# Substitutions in a minibinder against a Chloroflexota methyltransferase

The starting design was a 66-residue minibinder that laid one of its strands alongside a strand of its target, a methyltransferase from unclassified Chloroflexota. All structures and binding effects described here came from computation rather than measurement.

Target sequence: MVHALKEAYRILTPNGTMMDMRPLSVDVPLEIIHTGGRDNAGMIDTSPGIEFDVAAEDAIASVLKEGLFFERNVENFDFTLFWKSIRAMQAYIEEKWKDDVIISEEVWRQAKKLLKMYRPQSKIRVGIQMKMGKYEKLG

Starting design: MKFPKISKKELEKLVKKFFPKITDFDQILEAAEIIKADPNARGVLLILADPDDKIVGQGPYKVEKK

Predicted structure:
């Protein structure tokens, strides 16, 4: 990542802006949504992804310390994902979040129970916390 | 860093001029198209803009452990 940030620095003109967007490893509820509302099936453990968050933060901090960029703003937003079934969510995790999250068997069991309870208008919802930063090129 | 660029209305007017309390924009253009469709990226999207707020570069970058 530091390599990419230094290339961004090389490409930008002075006073240009670098903006980043990245997910955060913050535990979030696995929710089942239906016409009556949302039920919590349990928490998703995102601790396996913390090393990626630290690496990204360290890379940003490195280029700020070198005086390449100045931090102008940081804001968060929630990005919502949906799946129709346990199988679809598990396939997504295997492809995209492999080794990034841990979902306990108890949470899976509760999610399956809730999906069945509210069929056919139920689905899984997860809100991923996202971070955006605005950085200005110095020099 | 790769070109091209997108408009999606100038990346929704440069994320409503650099964030002011991010108000949905279709969840920031669907988390920037799920971080530019990179199945191996753990999700850092960089967007570069010149001082006139014109996008001059963007791309997904892989964050590596250790």
């Amino acid at each position: 990542m530091v390599h990419a940030l230094k290339e961004a620095y090389r490409i930008l003109t002075p006073n240009g802006t670098m903006m980043d967007m990245r997910p955060l490893s913050v535990d979030v509820p696995l929710e089942i949504i239906h016409t009556g509302g949302r039920d919590n099936a349990g928490m998703i453990d995102t601790s396996p992804g913390i090393e990626f968050d630290v690496a990204a933060e360290d890379a940003i901090a490195s280029v700020l310390k070198e005086g390449l960029f100045f931090e102008r703003n940081v804001e968060n937003f929630d990005f919502t994902l949906f799946w129709k079934s346990i199988r679809a969510m598990q396939a997504y995790i295997e492809e995209k979040w492999k080794d990034d999250v841990i979902i306990s068997e108890e949470v899976w069991r509760q999610a399956k129970k809730l999906l069945k309870m509210y069929r056919p208008q139920s689905k899984i919802r997860v809100g991923i916390q996202m971070k955006m930063g605005k950085y200005e090129k110095l020099g | 860093m790769k070109f091209p660029k997108i408009s999606k209305k100038e990346l929704e007017k440069l994320v409503k001029k650099f964030f002011p309390k991010i108000t949905d924009f279709d969840q920031i253009l669907e988390a920037a198209e799920i971080i530019k469709a990179d199945p191996n990226a753990r999700g850092v999207l960089l967007i570069l803009a010149d001082p006139d707020d014109k996008i001059v570069g963007q791309g997904p970058y892989k964050v590596e452990k250790k």

In the binder's first strand, L45, I47 and A49 formed backbone hydrogen bonds with target M21, M19 and T17, respectively. Between them, binder L46 and L48 lay against a hydrophobic patch that included target A4, L5, A8, I11 and M18. The binder's first helix and following loop covered target M19 and M132, while binder R42 formed salt bridges with target D53 and D100. Below, residues belong to the binder unless marked as the target's.

## 1. I6F

I6F left predicted affinity about the same as in the starting design. Neither side chain at this loop position made steady contact with the target, so the aromatic ring apparently had nothing to add. I6 was retained.

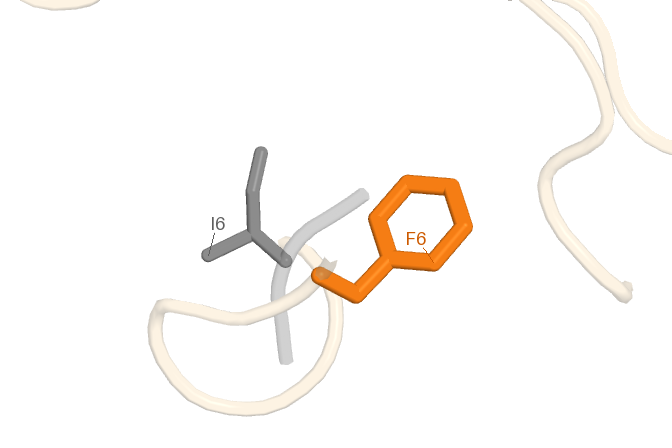
Close-up of I6F, with the old side chain gray and the new one orange; target residues, blue when shown, are too distant to appear. The close-ups each come from a single predicted structure, whose polar contacts are dashed; the text goes by what most predictions agree on, which may be fewer bonds.

## 2. K65H

K65H was predicted to be tolerated, without benefit, and was not adopted. In this C-terminal loop, lysine and histidine both rested against target F52, suggesting that either could supply the contact.

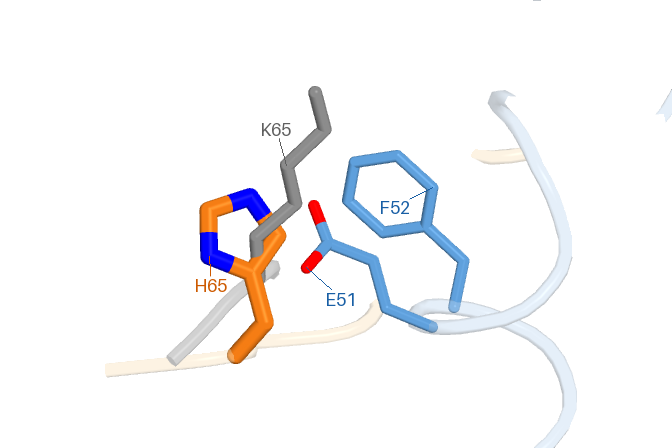
K65H beside target E51 and F52.

## 3. I34K+R42H+V63I

I34K+R42H+V63I came out ahead in the prediction and became the best design so far. Position 34, in the second helix, had no steady target contact before or after. Loop residue H42 gave up the arginine's salt bridges but still touched target F52 and hydrogen-bonded to target D100. In the C-terminal loop, I63 kept target F52 and A56 and exchanged target A55 for target M1.

The binder also shifted, bringing its own M1 against target P23 and S25. Because the substitutions came together, this design could not assign the gain to any one of them.

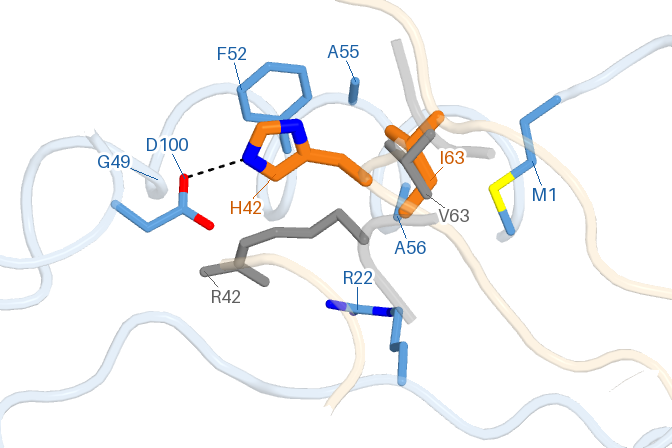
R42H and V63I, with target residues including M1, F52, A56 and D100.

## 4. G43L

Predicted affinity increased greatly with G43L, which was carried forward. Like glycine, leucine at this first-strand position only grazed target R22 and P23, so direct contacts did not explain the gain. Elsewhere, F18 gained contact with target F77, and L46 with target A4. Leucine restricts the backbone more than glycine does and may have steadied the pairing strand.

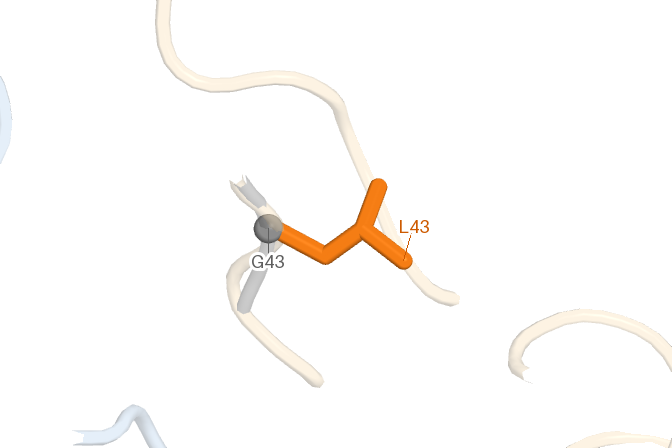
G43L, with no target residue near enough to draw.

## 5. I47K+D50V+E64R

I47K+D50V+E64R ranked far worse than the best design so far and was discarded. I47 had paired with and packed against target M19, whereas K47 merely brushed target L12 in a shifted pose. Strand position 50 and loop position 64 lost only marginal contacts. Placing a charge beside a hydrophobic methionine plausibly disrupted the pairing, although the lysine was not tested alone.

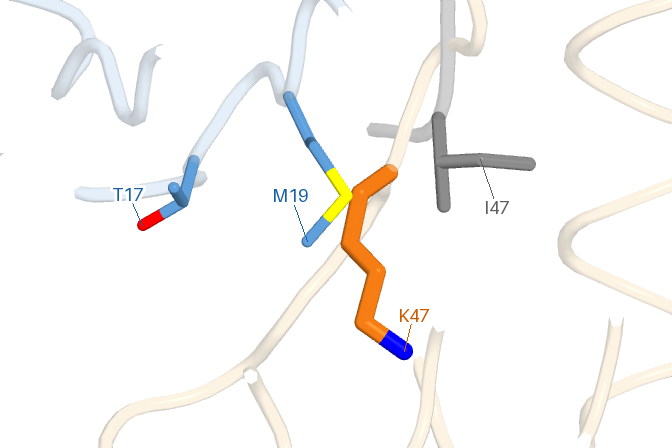
I47K with target T17 and M19.

## 6. E10A

E10A was predicted to weaken binding sharply, so E10 stayed. This first-helix glutamate had lain against target F79, while alanine made no steady contact, and F18 also lost target F77. The longer side chain may have been needed to reach the aromatic ring, since even charged residues offer carbon atoms for packing.

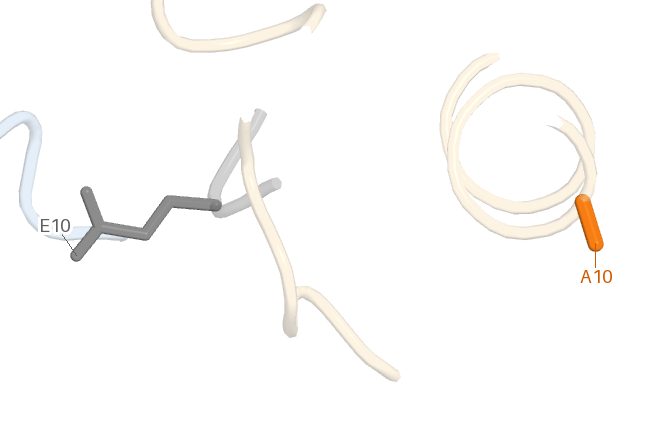
E10A, with the old binder overlaid on the new pose and no target residue within drawing range.

## 7. F18Q+P39F+A49M

F18Q+P39F+A49M came out far behind in the prediction and was dropped. In the first helix, F18 had packed against target M19, E75, F77 and M132, but glutamine scarcely reached the surface. Loop residue F39 found new partners in target P23, F79, W97 and M130, and strand residue M49 kept its backbone bond while adding packing.

The pose shifted, and binder M1 left target S25 and T46. Losing the ring at 18 may have been costly, or F39 may have competed with the binder's N-terminus; the effects were not separated.

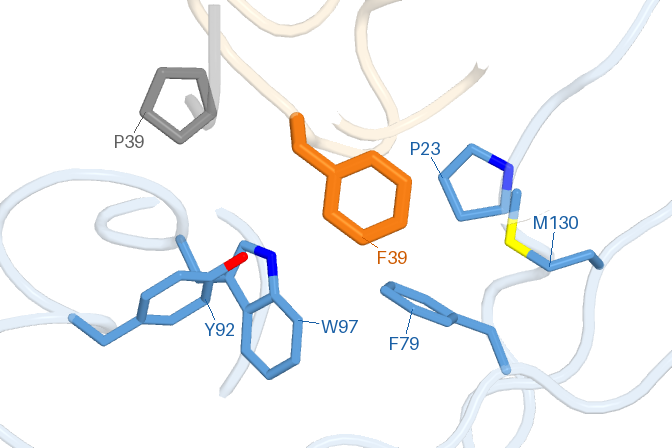
P39F among target P23, F79, Y92, W97 and M130, with the old binder overlaid on the new pose.

## 8. I47Y

I47Y was predicted to be highly damaging and was not kept. The backbone bond and packing with target M19 disappeared, and tyrosine lay against target R22 and P23 instead. The binder slid into a different pairing, with A41 bonded to target I11 and T13, and H42 to target T17. The β-branched isoleucine probably favored the original strand alignment more than the bulky ring did.

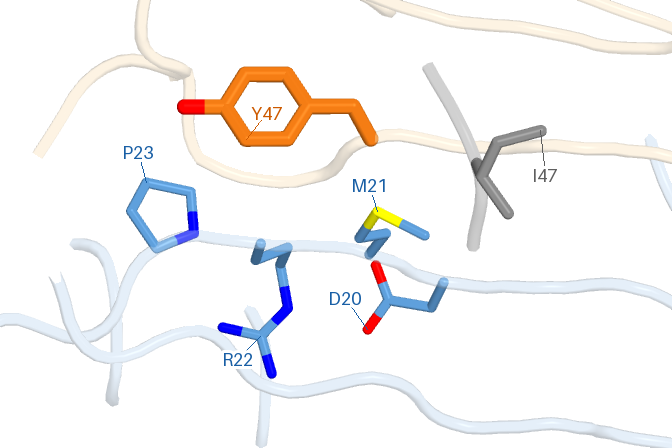
I47Y near target D20, M21, R22 and P23, with the old binder superimposed on the new pose.

## 9. F3G

With F3G, predicted affinity decreased steeply, and F3 was retained. In the N-terminal loop, it had packed among target M21, R22, P23 and M130 and made a backbone hydrogen bond to target K96. Glycine held none of these contacts, and the binder moved. Removing the ring and loosening the backbone probably cost this loop an anchor.

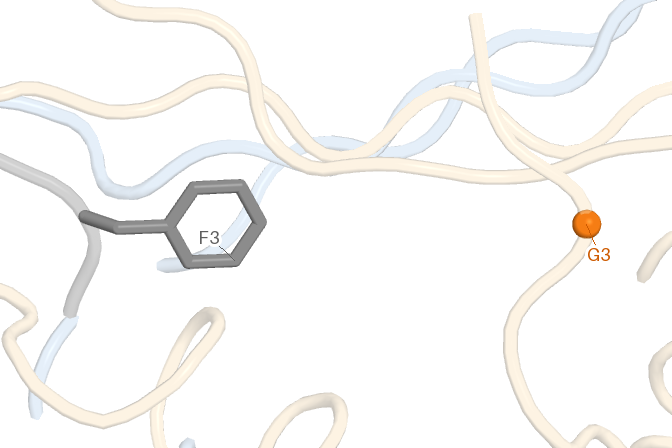
F3G, with the old binder placed on the new pose and no target residue close enough to show.

## 10. P39T

P39T ranked far worse and was set aside. Proline in this loop had only skimmed target K96, and threonine only skimmed target F52, so their own contacts did not explain the result. The pose changed, however, and binder M1 lost target S25 and T46. Proline's rigidity may have maintained a loop shape that supported contacts elsewhere.

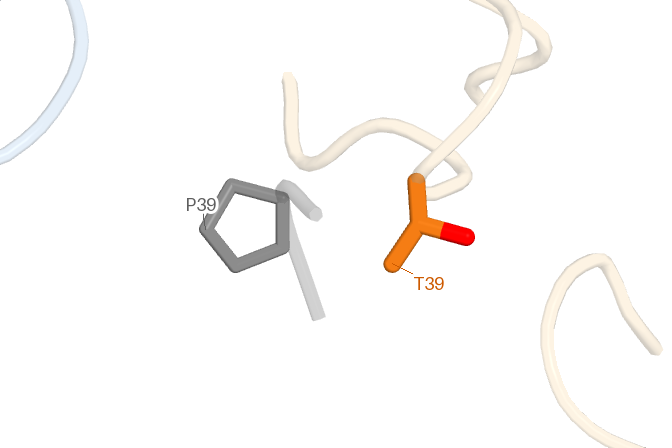
P39T, with the old binder overlaid on the new pose and no target residue near enough to appear.

## 11. K2R

K2R made little difference to predicted affinity, and K2 stayed. Arginine preserved this loop residue's backbone hydrogen bonds to target W97 and D100 and its salt bridge with the latter. It added packing on target K96 and a hydrogen bond to the backbone of target K98, while F18 lost target F77. Either positive side chain appeared to suit the site.

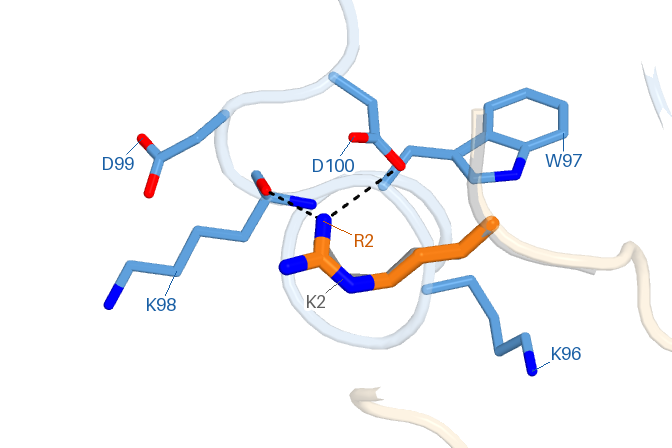
K2R with target K96, W97, K98, D99 and D100.

## 12. H42R

H42R, which restored the starting residue, was predicted to weaken binding greatly. Histidine had contacted target F52 and D100. Arginine regained salt bridges with target D53 and D100 and hydrogen-bonded to target G49 and F52, but the binder shifted and its M1 lost target S25 and T46. The more compact H42 was retained, apparently suiting the overall pose better despite lacking those salt bridges.

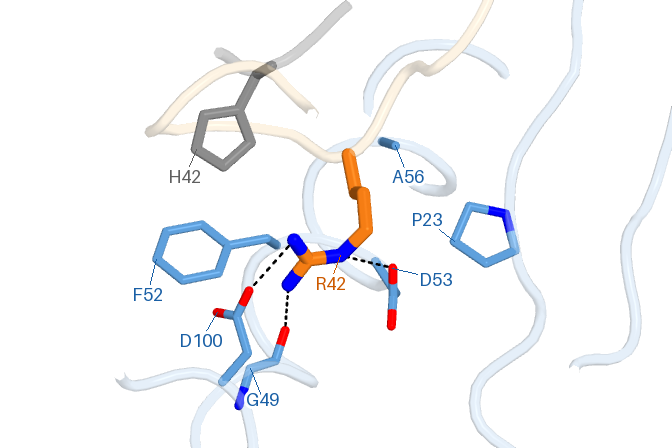
H42R with target residues including G49, F52, D53 and D100, the old binder overlaid on the new pose.

## 13. F19R+D50A+K65H

F19R+D50A+K65H fell far behind in the prediction and was discarded. Previously, loop residue F19 had covered target T17 and M19, D50 had made little contact, and K65 had formed a salt bridge with target E51. The new binder could not be placed reliably, leaving no contacts to compare. A charge at the hydrophobic position 19 was one possible cause, though K65H had been shown to be neutral only in the starting design.

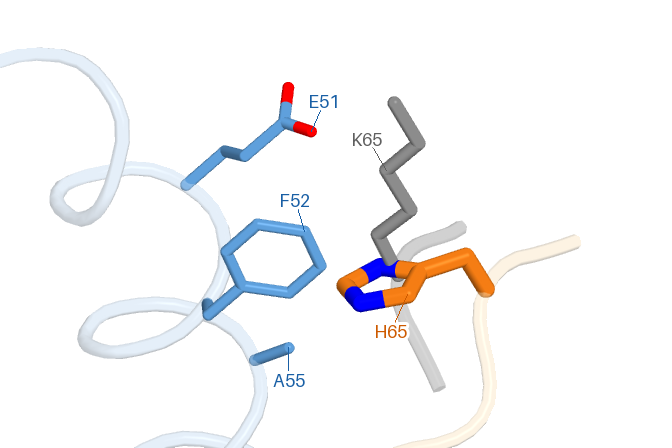
K65H with target E51, F52 and A55.

## 14. P4L

P4L caused a large decrease in predicted affinity, so proline was kept. In the N-terminal loop it had nestled against target P23, F79, I128 and M130. Leucine made no steady contact, and the pose shifted. Since both residues are nonpolar, proline's compact shape and constrained backbone probably mattered more than hydrophobicity alone.

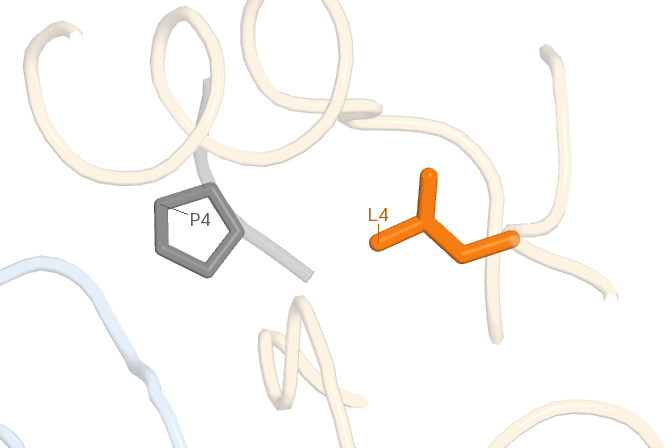
P4L, with the old binder superimposed on the new pose and no target residue in drawing range.

## 15. F19L

F19L was predicted to strengthen binding and joined the best design so far. In the loop after the first helix, leucine kept contact with target T17 but released target M19. V15 took up that methionine, and F18 gained target N73 and G133 while losing target F77. V44 also lost target D20 and R22. A smaller but still hydrophobic side chain may have let the helix settle more favorably.

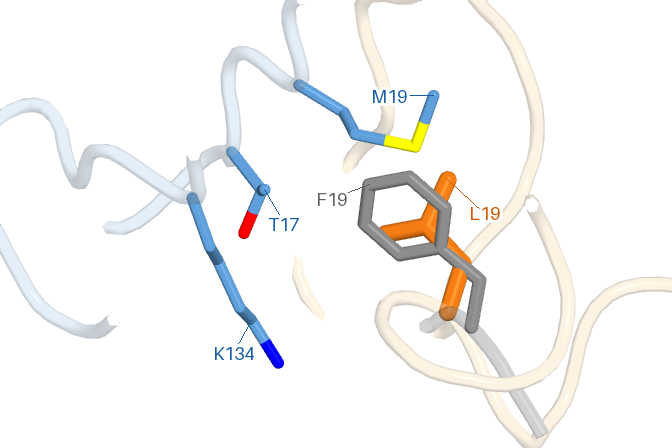
F19L beside target T17, M19 and K134.

## 16. K36Q+P51K+Y61V

K36Q+P51K+Y61V ranked far worse than design 15 and was not adopted. Q36 gave the second helix a hydrogen bond to target W97, loop residue K51 kept contact with target N15, and second-strand V61 kept target A4 while adding target M1. These local contacts did not explain the drop. The binder's own M1 lost target S25 and T46, suggesting a disturbed N-terminus, but the responsible substitution was unclear.

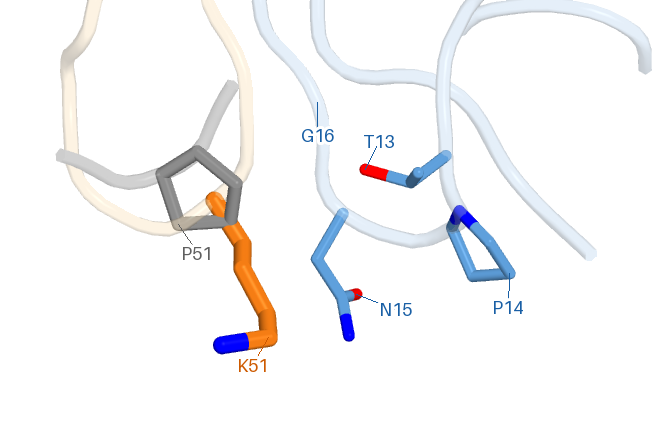
P51K near target T13, P14, N15 and G16.

## 17. E64Y

E64Y ranked about level with the best design so far, which remained unchanged. Glutamate in this loop had only brushed target A55, and tyrosine made similarly faint contact with target F52 and A55. The position seemed too peripheral for the ring to help.

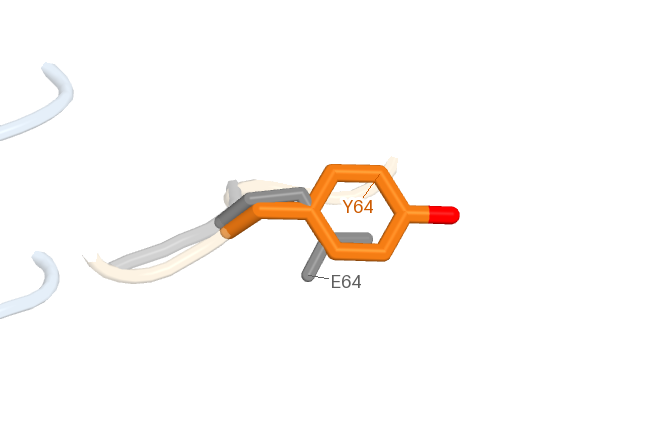
E64Y, with no target residue close enough to be shown.

## 18. K2F+F3Y+I47Y

K2F+F3Y+I47Y was predicted to be severely damaging and was dropped. F2 packed against target L81, Y92, W97 and I128 but lost the hydrogen bonds made by K2. Y3 kept target R22 and P23 while losing target M21, M130 and K96, and binder M1 left target S25 and T46.

Unlike in design 8, Y47 preserved the pairing with target M19, so tyrosine did not inevitably break it. The rearranged N-terminal loop may have contributed to the loss, but I47Y had also ranked far worse alone.

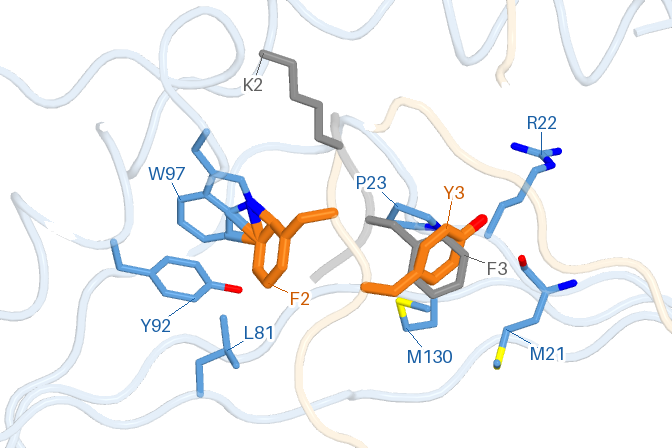
K2F and F3Y among target M21, R22, P23, L81, Y92, W97 and M130.

## 19. L46I

Predicted affinity was essentially unchanged by L46I, and leucine was retained. In the first strand, L46 had touched target A4, L5, M18 and D20, whereas isoleucine touched only target M18. V44 regained target R22, and K66 lost target D58. Isoleucine's preference for strands may have offset the reduced packing.

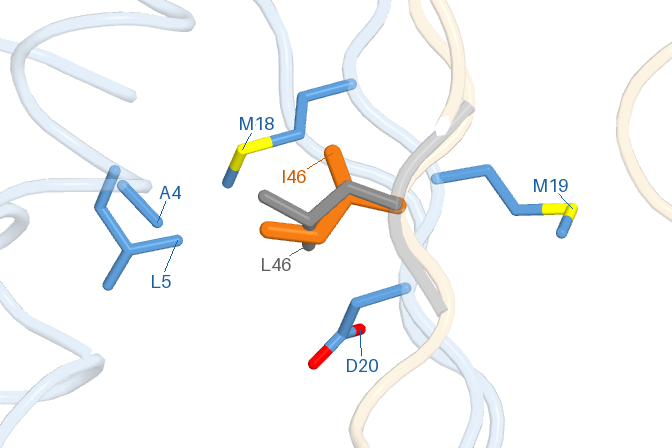
L46I with target A4, L5, M18, M19 and D20.

## The final design and what the target favors

The best design overall was design 15, which carried F19L+I34K+R42H+G43L+V63I. It ranked far better than the starting design, and its interface was predicted with confidence.

Final design: MKFPKISKKELEKLVKKFLPKITDFDQILEAAEKIKADPNAHLVLLILADPDDKIVGQGPYKIEKK

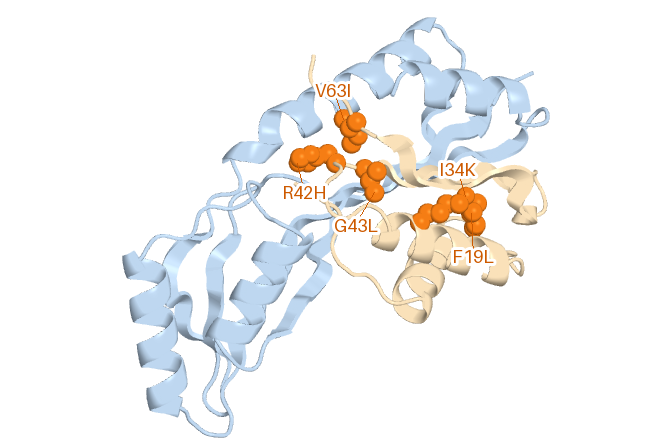
The final complex, with the target pale blue, the binder pale orange and side chains that differ from the start as orange spheres.

The predictions favored a binder whose strand paired with target M21, M19 and T17 through positions 45, 47 and 49. Isoleucine was preferred at 47, while aliphatic side chains at 46 and 48 covered the hydrophobic patch around target M18, with either leucine or isoleucine serving at 46. Leucine over glycine at 43 and proline over threonine at 39 were strongly favored despite little direct contact, probably for their effects on backbone shape.

The other main anchor was the N-terminal loop, with an aromatic F3 and a rigid P4 near target M130, and lysine or arginine at 2 beside target D100. Many poorly ranked designs lost the contact between binder M1 and target S25. Around the first helix, the predictions favored glutamate over alanine at 10 and leucine over phenylalanine at 19, next to a broadly packed F18. Histidine was preferred to arginine at 42, beside target F52 and D100.

The predictions argued against removing the rings at 3 and 4 or placing tyrosine at 47. Charges at 19 or 47 and a polar residue at 18 were also suspect, although they appeared only in combinations. Added local contacts, even salt bridges, brought no predicted benefit when the binder's N-terminus lost its hold on the target.